The target is a bacterial protein containing a DUF1858 domain, and the sequence used here may be just one domain of it. The site is a patch of helices and adjoining loops, and the binder is an antibody Fv.

Target sequence: MQKTESEREEPIHPSMTLLEVVSRYRGSEEVFRRFDEKAGVCLCCKALFDSLETIAVTYHLDLEELLQTLKKWISEKTLWEPDRSA

Starting heavy and light chains: VH: QVQLVQSGAEVKKPGSSVKVSCKASGGTFRKNLYSWVRQAPGQGLEWMGGITPAVGYTNYAQKFQGRVTITADESTSTAYMELSSLRSEDTAVYYCARLSNPSEVERYGGPDDRYIWGQGTTVTVSS VL: QSALTQPASVSASPGQSITISCTGTSSDIGRYNRISWYQQHPGKAPKLLIFDVTKRASGVSHRFSGSKSGNTASLTISGLQAEDEADYYCASLQPDIRLVFGTGTKVTVL

Here is the predicted structure of the unmutated complex.
Amino acid sequence: MQKTESEREEPIHPSMTLLEVVSRYRGSEEVFRRFDEKAGVCLCCKALFDSLETIAVTYHLDLEELLQTLKKWISEKTLWEPDRSA
Amino acid sequence: QVQLVQSGAEVKKPGSSVKVSCKASGGTFRKNLYSWVRQAPGQGLEWMGGITPAVGYTNYAQKFQGRVTITADESTSTAYMELSSLRSEDTAVYYCARLSNPSEVERYGGPDDRYIWGQGTTVTVSS
Amino acid sequence: QSALTQPASVSASPGQSITISCTGTSSDIGRYNRISWYQQHPGKAPKLLIFDVTKRASGVSHRFSGSKSGNTASLTISGLQAEDEADYYCASLQPDIRLVFGTGTKVTVL
């Protein structure tokens, strides 16, 4: 019996590390670069092994804004490239 | 089953360079951190630097600043470490290590061996 | 980027328990949980024993356990055996991918 299907199928989880996100969603590092100015650091340099939740607390970002921005980016990528195969 | 296989031993002259390869088989190359660690005879483990292939981000220990270059090739699942301007003090065993993304392992019940080491590459620098 | 501090050596008789300390800063140890322990026999690559402070790697005996308190992480080896004679290293993996090693501890089985 699976846990809730929605939890397992969510594209982004607050417990995911920055490295997990960018590894899973190629190109998604550009979202983190948009937040670098607000954070005052290069997130992809300083926070690769931090969870999204920890990043938000540590660098004073809005976690829900970060999560929604990532989810939107992933959704738009799927819509624009639905048949992208290797 | 993840395995890291390093290139063979090398004997080098002072002032030259060495490039050690670390080929990963099994598992996902892109998702991990690859670190380079050396151990001089009778000494402890010394971190040299690392690379995250997913982002191409590298970080180097200050001691090796300007002499070490770490790269990764996703198409061959191989990480490389090049150390230039070799000195006798650079004589050591050079290890590559793969460090798994902990969140992914916890979330998906991934492999138990999060920190996999290559077999080591002996580099001897002598006149 | 100071190394984590470990005792240079620890020794005990077979069957006894030993504890190896690994002391760093709040950012290396106290506030951070990506702490690992490695065993190294002469001429061999290091072998992972413990990761994330307390979690045992696959195939590692339950005689090995990890913990931390404040800025000190600890590896405990219970029921000491001859094959446990080796060098032991702690390490802390930082969010910016630096891997900070301890100074190493030689364990001798008397």

Numbering is sequential along each chain, not a standard antibody scheme. Antibody residues are marked heavy or light, and unmarked residues are the target's. Initially, the heavy chain covers Val22, Ser23 and Arg26, the light chain faces Lys46 through Asp50, and both touch Leu48 and Phe49.

All structures and binding effects here are computed, not measured. Each design is compared with the parent, meaning the best design so far.

## Design 1: light 34 and 96

With light arginine 34 to tryptophan and light aspartate 96 to arginine, the antibody is predicted to bind more weakly. In the parent, light Arg34 packs against Phe49 and hydrogen-bonds to its backbone, while light Asp96 touches Lys46. The variant has no reliable pose, though placing a positive charge near Lys46 is plausibly unfavorable.

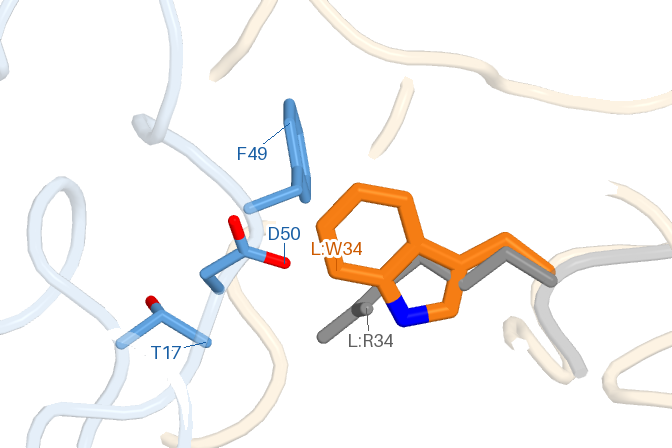
Light arginine 34 to tryptophan, overlaid on the parent's pose near Phe49 and Asp50, with the old side chain gray, the new one orange and target residues blue. Throughout, dashed lines are the polar contacts of just the one model drawn; some don't hold up in repeat predictions, and the text doesn't count them.

## Design 2: heavy 57 and light 96

Heavy tyrosine 57 to phenylalanine plus light aspartate 96 to threonine gives weaker predicted binding. This removes the hydroxyl that bonds to the Cys45 backbone and the negative charge beside Lys46. The placement is uncertain, and either change could be responsible.

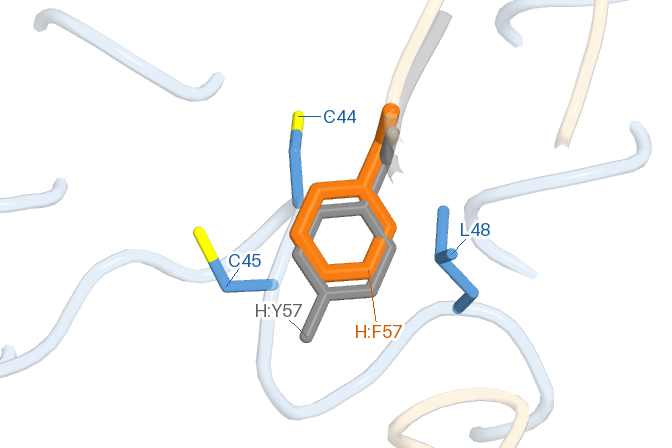
Heavy tyrosine 57 to phenylalanine, near Cys44, Cys45 and Leu48.

## Design 3: light 93 and 96

Combining light leucine 93 to glutamate with light aspartate 96 to serine is predicted to weaken binding. Light Leu93 lies against Phe49, where a carboxylate would probably suit the ring poorly. Again the pose is unresolved, and light Asp96 is replaced too, so the cause stays open.

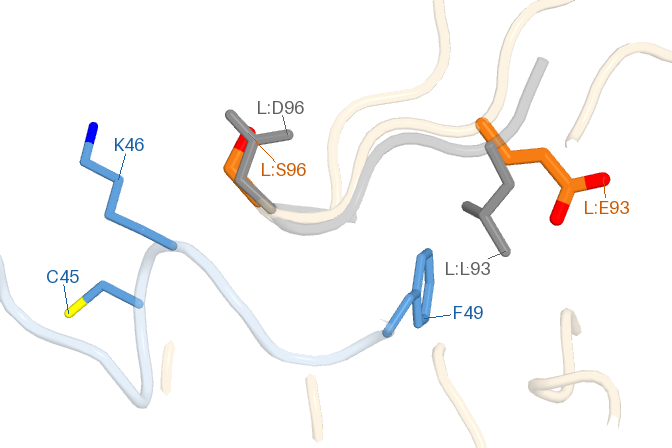
Light leucine 93 to glutamate and aspartate 96 to serine, near Lys46 and Phe49.

## Design 4: heavy 30 and 100

After heavy arginine 30 to lysine and heavy serine 100 to phenylalanine, predicted binding is weaker. Heavy Arg30 hydrogen-bonds to the Val22 and Ser23 backbone, and heavy Ser100 only grazes Phe49. Lysine may not reproduce those bonds, or the new ring may not fit, but no dependable pose emerges to tell us.

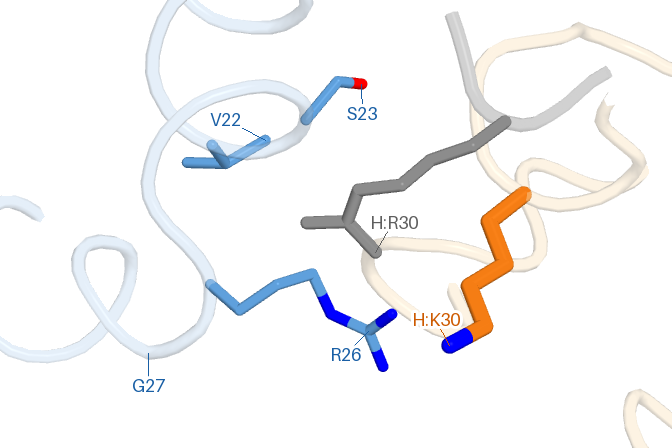
Heavy arginine 30 to lysine, near Val22, Ser23 and Arg26.

## Design 5: heavy 107

Changing heavy arginine 107 to glutamate gives a design predicted to bind more tightly. The arginine rests on His13, whereas the glutamate makes no lasting contact. Heavy Ser103 gains a backbone hydrogen bond to Glu20, while heavy Pro102 leaves Phe49 and heavy Tyr108 loses its bond to Arg24. These shifts do not clearly explain the gain. This design becomes the parent.

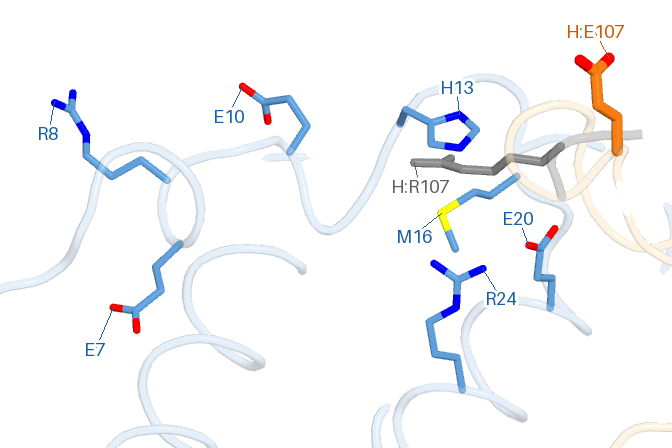
Heavy arginine 107 to glutamate, with His13, Glu20 and Arg24.

## Design 6: heavy 54 and 57

Heavy alanine 54 to isoleucine, together with heavy tyrosine 57 to phenylalanine, is predicted to tighten binding. Isoleucine packs against Val22 and Ser23, which alanine hardly reaches. Heavy Phe57 stays on Cys45 without the hydrogen bond, and heavy Val55 takes up its contact with Leu48. Better nonpolar packing may outweigh the hydrogen bonds lost here and at heavy Arg30 and Ser103. Both changes carry forward.

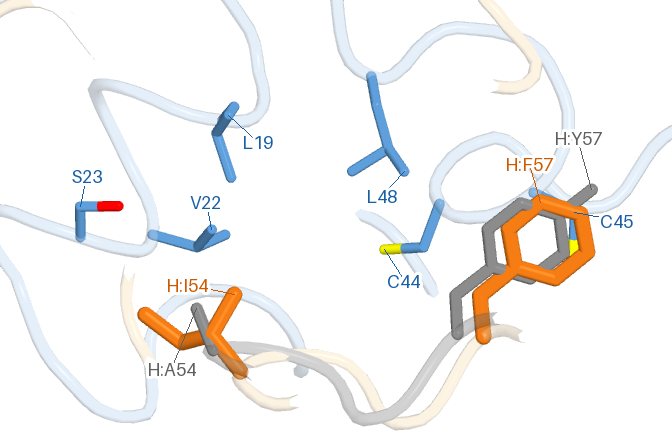
Heavy alanine 54 to isoleucine and tyrosine 57 to phenylalanine, with Val22, Ser23, Cys45 and Leu48.

## Design 7: heavy 57 and light 95

Pairing heavy phenylalanine 57 to glutamine with light proline 95 to isoleucine makes predicted binding far weaker. The parent's ring covers Cys45, and its proline sits against Ala47 and Asp50 with a backbone bond to Leu48. Both regions may be disturbed, but the variant cannot be placed reliably.

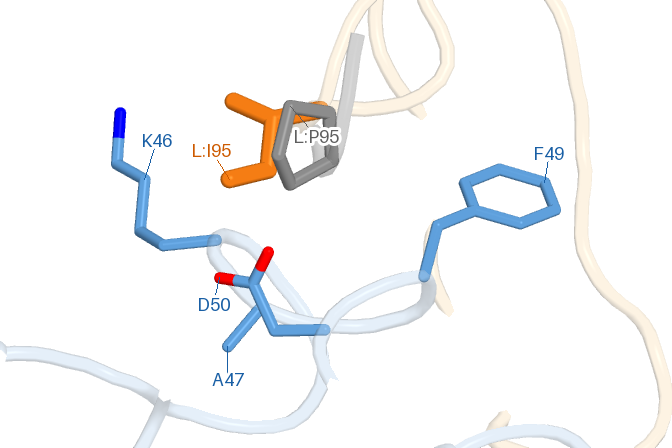
Light proline 95 to isoleucine, near Ala47, Phe49 and Asp50.

## Design 8: heavy 30 and light 95

With heavy arginine 30 to tyrosine and light proline 95 to asparagine, the antibody is predicted to bind more tightly. Tyrosine keeps the packing on Arg26 without bringing a like charge, and heavy Glu74 regains a salt bridge to Arg26 seen in the starting design. Asparagine trades the proline's contacts for a hydrogen bond to Asp50. Either could help, and both enter the parent.

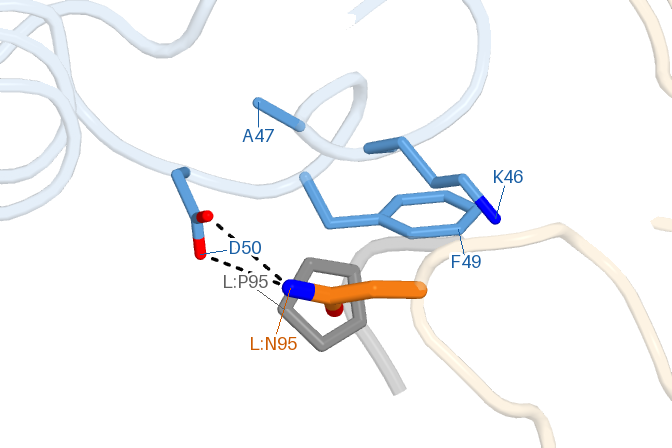
Light proline 95 to asparagine, near Ala47, Phe49 and Asp50.

## Design 9: light 95

On its own, light asparagine 95 to methionine weakens predicted binding. Methionine packs against Phe49 and Asp50 but gives up the hydrogen bond, suggesting that a greasy side chain is a poor partner for this carboxylate.

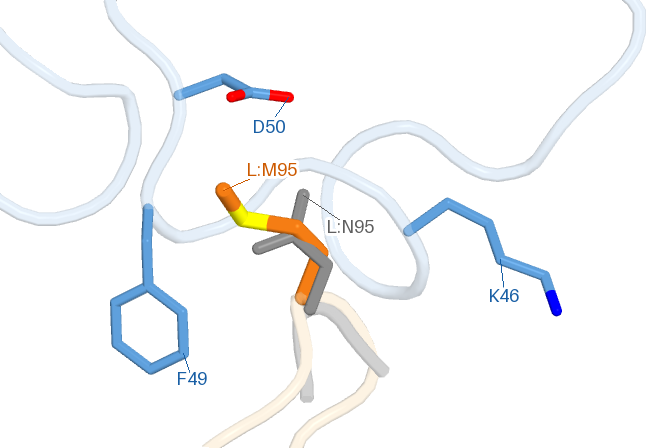
Light asparagine 95 to methionine, beside Phe49 and Asp50.

## Design 10: heavy 30 and 33

Heavy tyrosine 30 to phenylalanine with heavy leucine 33 to alanine is predicted to bind more weakly. The ring still lies on Arg26, and heavy 33 remains marginal to Phe49. Elsewhere, light Asn95 and Asp96 gain contacts, but heavy Val55 loses Leu48 and its backbone bond to Arg33. The cost may therefore be indirect.

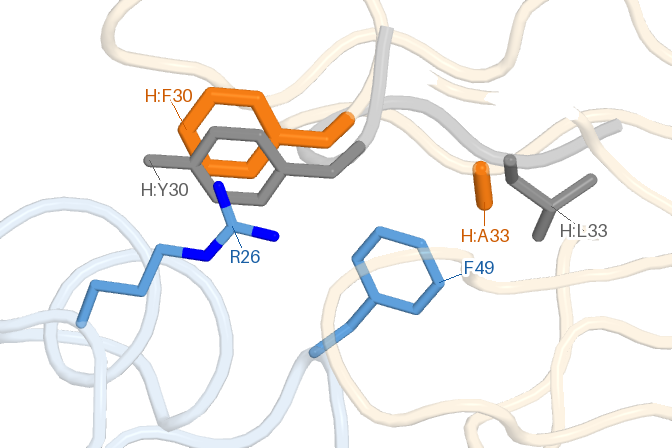
Heavy tyrosine 30 to phenylalanine and leucine 33 to alanine, with Arg26 and Phe49.

## Design 11: light 95

Light asparagine 95 to serine yields weaker predicted binding. Serine also hydrogen-bonds to Asp50, and adds packing on Ala47 and a backbone bond to Leu48, although heavy Val55 slips off Leu48. The local contacts do not explain the drop, and a bond to Asp50 is apparently not enough.

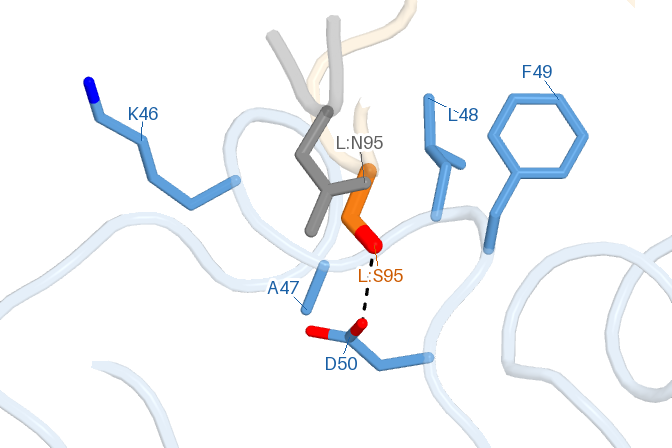
Light asparagine 95 to serine, with Ala47, Leu48 and Asp50.

## Design 12: heavy 33 and light 94

Heavy leucine 33 to isoleucine and light glutamine 94 to tyrosine leave predicted binding about the same. Isoleucine packs on Leu48 and Phe49 where leucine only brushes Phe49, and light 94 stays at the fringe of that ring. The extra contact brings no clear benefit, so the parent stays.

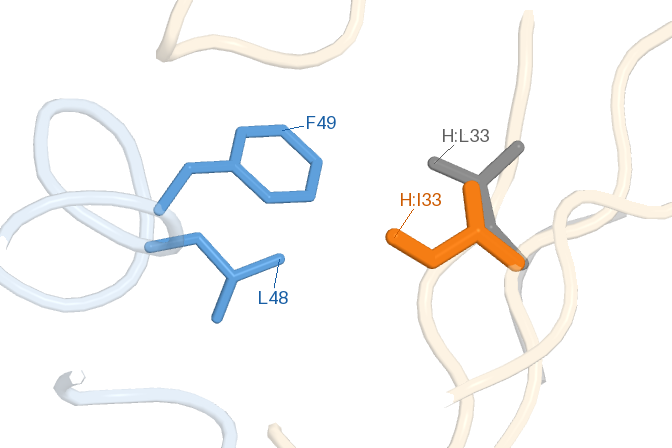
Heavy leucine 33 to isoleucine, beside Leu48 and Phe49.

## Design 13: light 95

With light asparagine 95 to aspartate, the design is predicted to bind more weakly. The shape hardly changes, but a hydrogen-bond donor becomes a negative charge next to Asp50, so repulsion is the likely cause. Heavy Thr52 also loses Leu48, and heavy Val55 its bond to Arg33.

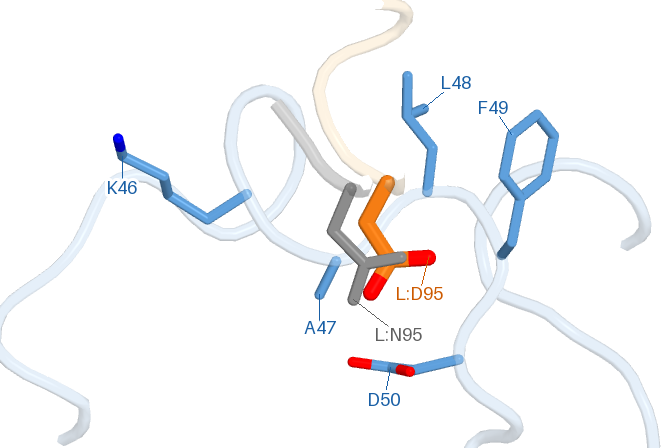
Light asparagine 95 to aspartate, near Leu48, Phe49 and Asp50.

## Design 14: heavy 55 and 57

Heavy valine 55 to glutamine plus heavy phenylalanine 57 to isoleucine is predicted to bind far more weakly. Valine touches Val22, Cys44 and Leu48 and bonds to Arg33 through its backbone, while glutamine retains only Cys44. Isoleucine still reaches Cys45 and adds Cys44. A polar group in this nonpolar patch seems the likelier problem, though neither change is tested alone.

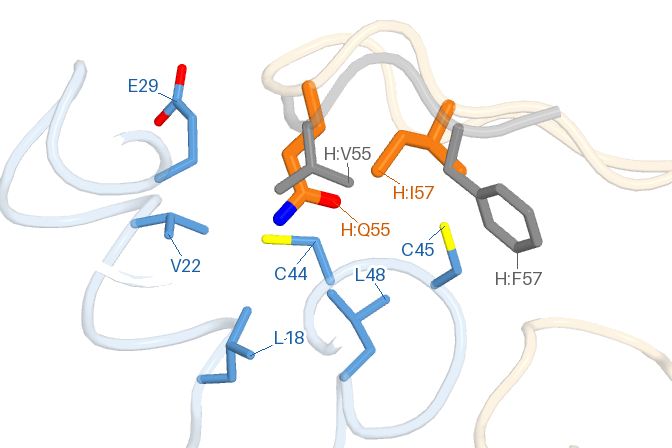
Heavy valine 55 to glutamine and phenylalanine 57 to isoleucine, with Val22, Cys44, Cys45 and Leu48.

## Design 15: heavy 30 and light 95

Predicted binding is much weaker after heavy tyrosine 30 to arginine and light asparagine 95 to threonine. Positive charge returns beside Arg26, and the heavy Glu74 salt bridge disappears. Threonine makes contacts with Lys46, Ala47, Leu48 and Asp50, but lacks the hydrogen bond to Asp50. Both changes may contribute.

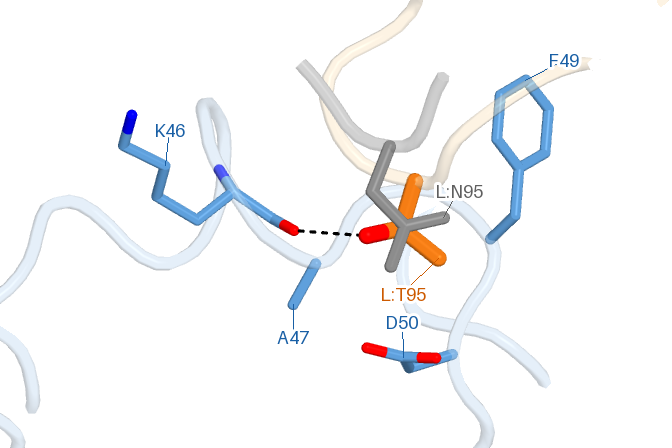
Light asparagine 95 to threonine, with Lys46, Ala47 and Asp50.

## Design 16: heavy 30 and 54

Heavy tyrosine 30 to threonine and heavy isoleucine 54 to valine sharply weaken predicted binding. Threonine scarcely reaches Arg26, and valine keeps Val22 but loses Ser23. Heavy Thr52 and Val55 also come off Leu48. The smaller side chains probably leave this surface underfilled.

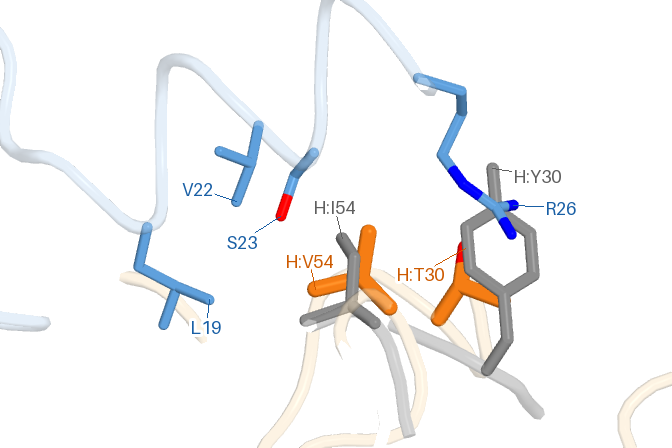
Heavy tyrosine 30 to threonine and isoleucine 54 to valine, with Val22, Ser23 and Arg26.

## Design 17: heavy 31 and light 97

Combining heavy lysine 31 to serine with light isoleucine 97 to tryptophan gives a design predicted to bind far more weakly. Serine largely gives up the lysine's packing on Ser23, while tryptophan keeps Phe49 and adds Leu48. Lost packing or crowding by the large ring could be responsible, but the contacts do not settle it.

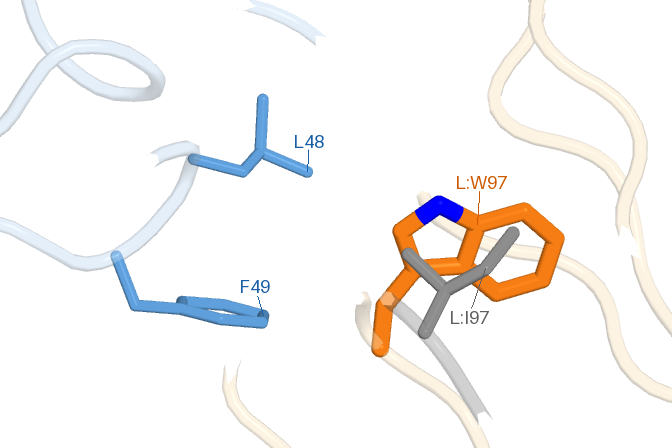
Light isoleucine 97 to tryptophan, beside Leu48 and Phe49.

## Design 18: heavy 54 and 57

Heavy isoleucine 54 to leucine with heavy phenylalanine 57 to glutamine is predicted to weaken binding. Leucine keeps Val22 and Ser23 and reaches Arg26, and glutamine still touches Cys45, but heavy Val55 loses Leu48. An amide may cover the cysteine less well than a ring does.

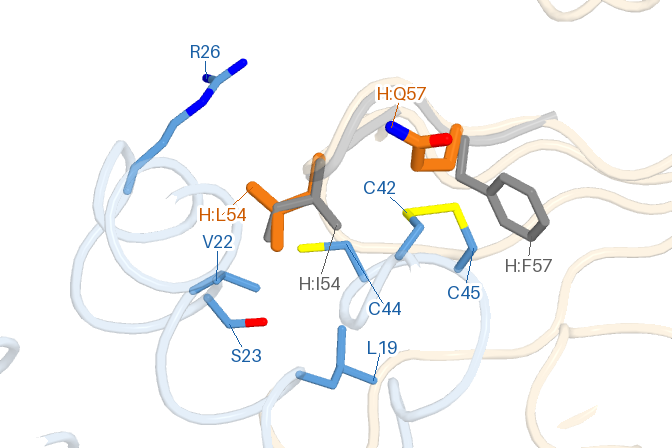
Heavy isoleucine 54 to leucine and phenylalanine 57 to glutamine, with Val22, Ser23, Arg26 and Cys45.

## What this target wants

Design 8 is the best overall, predicted to bind far more tightly than the start, with a confidently modelled interface. It carries heavy Tyr30, Ile54, Phe57 and Glu107, plus light Asn95.

Final heavy and light chains: VH: QVQLVQSGAEVKKPGSSVKVSCKASGGTFYKNLYSWVRQAPGQGLEWMGGITPIVGFTNYAQKFQGRVTITADESTSTAYMELSSLRSEDTAVYYCARLSNPSEVEEYGGPDDRYIWGQGTTVTVSS VL: QSALTQPASVSASPGQSITISCTGTSSDIGRYNRISWYQQHPGKAPKLLIFDVTKRASGVSHRFSGSKSGNTASLTISGLQAEDEADYYCASLQNDIRLVFGTGTKVTVL

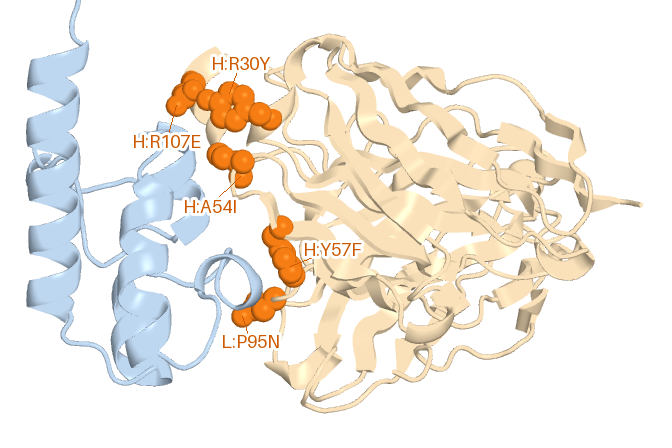
The final complex, with the target pale blue, the antibody pale orange and side chains that differ from the start as orange spheres.

The predictions favor nonpolar packing across Val22, Ser23, Cys44, Cys45 and Leu48, supplied by isoleucine at heavy 54, valine at heavy 55 and an aromatic ring at heavy 57. At Arg26, they favor tyrosine at heavy 30, with heavy Glu74 providing the opposite charge. Phe49 is surrounded by heavy Leu99 and light Arg34, Leu93 and Ile97, while heavy Lys31 and Asn101 meet Ser23. Most of these preferences rest on paired changes or retained contacts, so individual contributions are uncertain.

The cleanest evidence comes from single changes: glutamate is favored over arginine at heavy 107, and asparagine, a neutral donor to Asp50, over methionine, serine or aspartate at light 95. The predictions argue against like charges beside Arg26 or Asp50, glutamine in the nonpolar patch, and shrinking heavy 30 and 54 together. Added contacts alone are no sign of tighter predicted binding.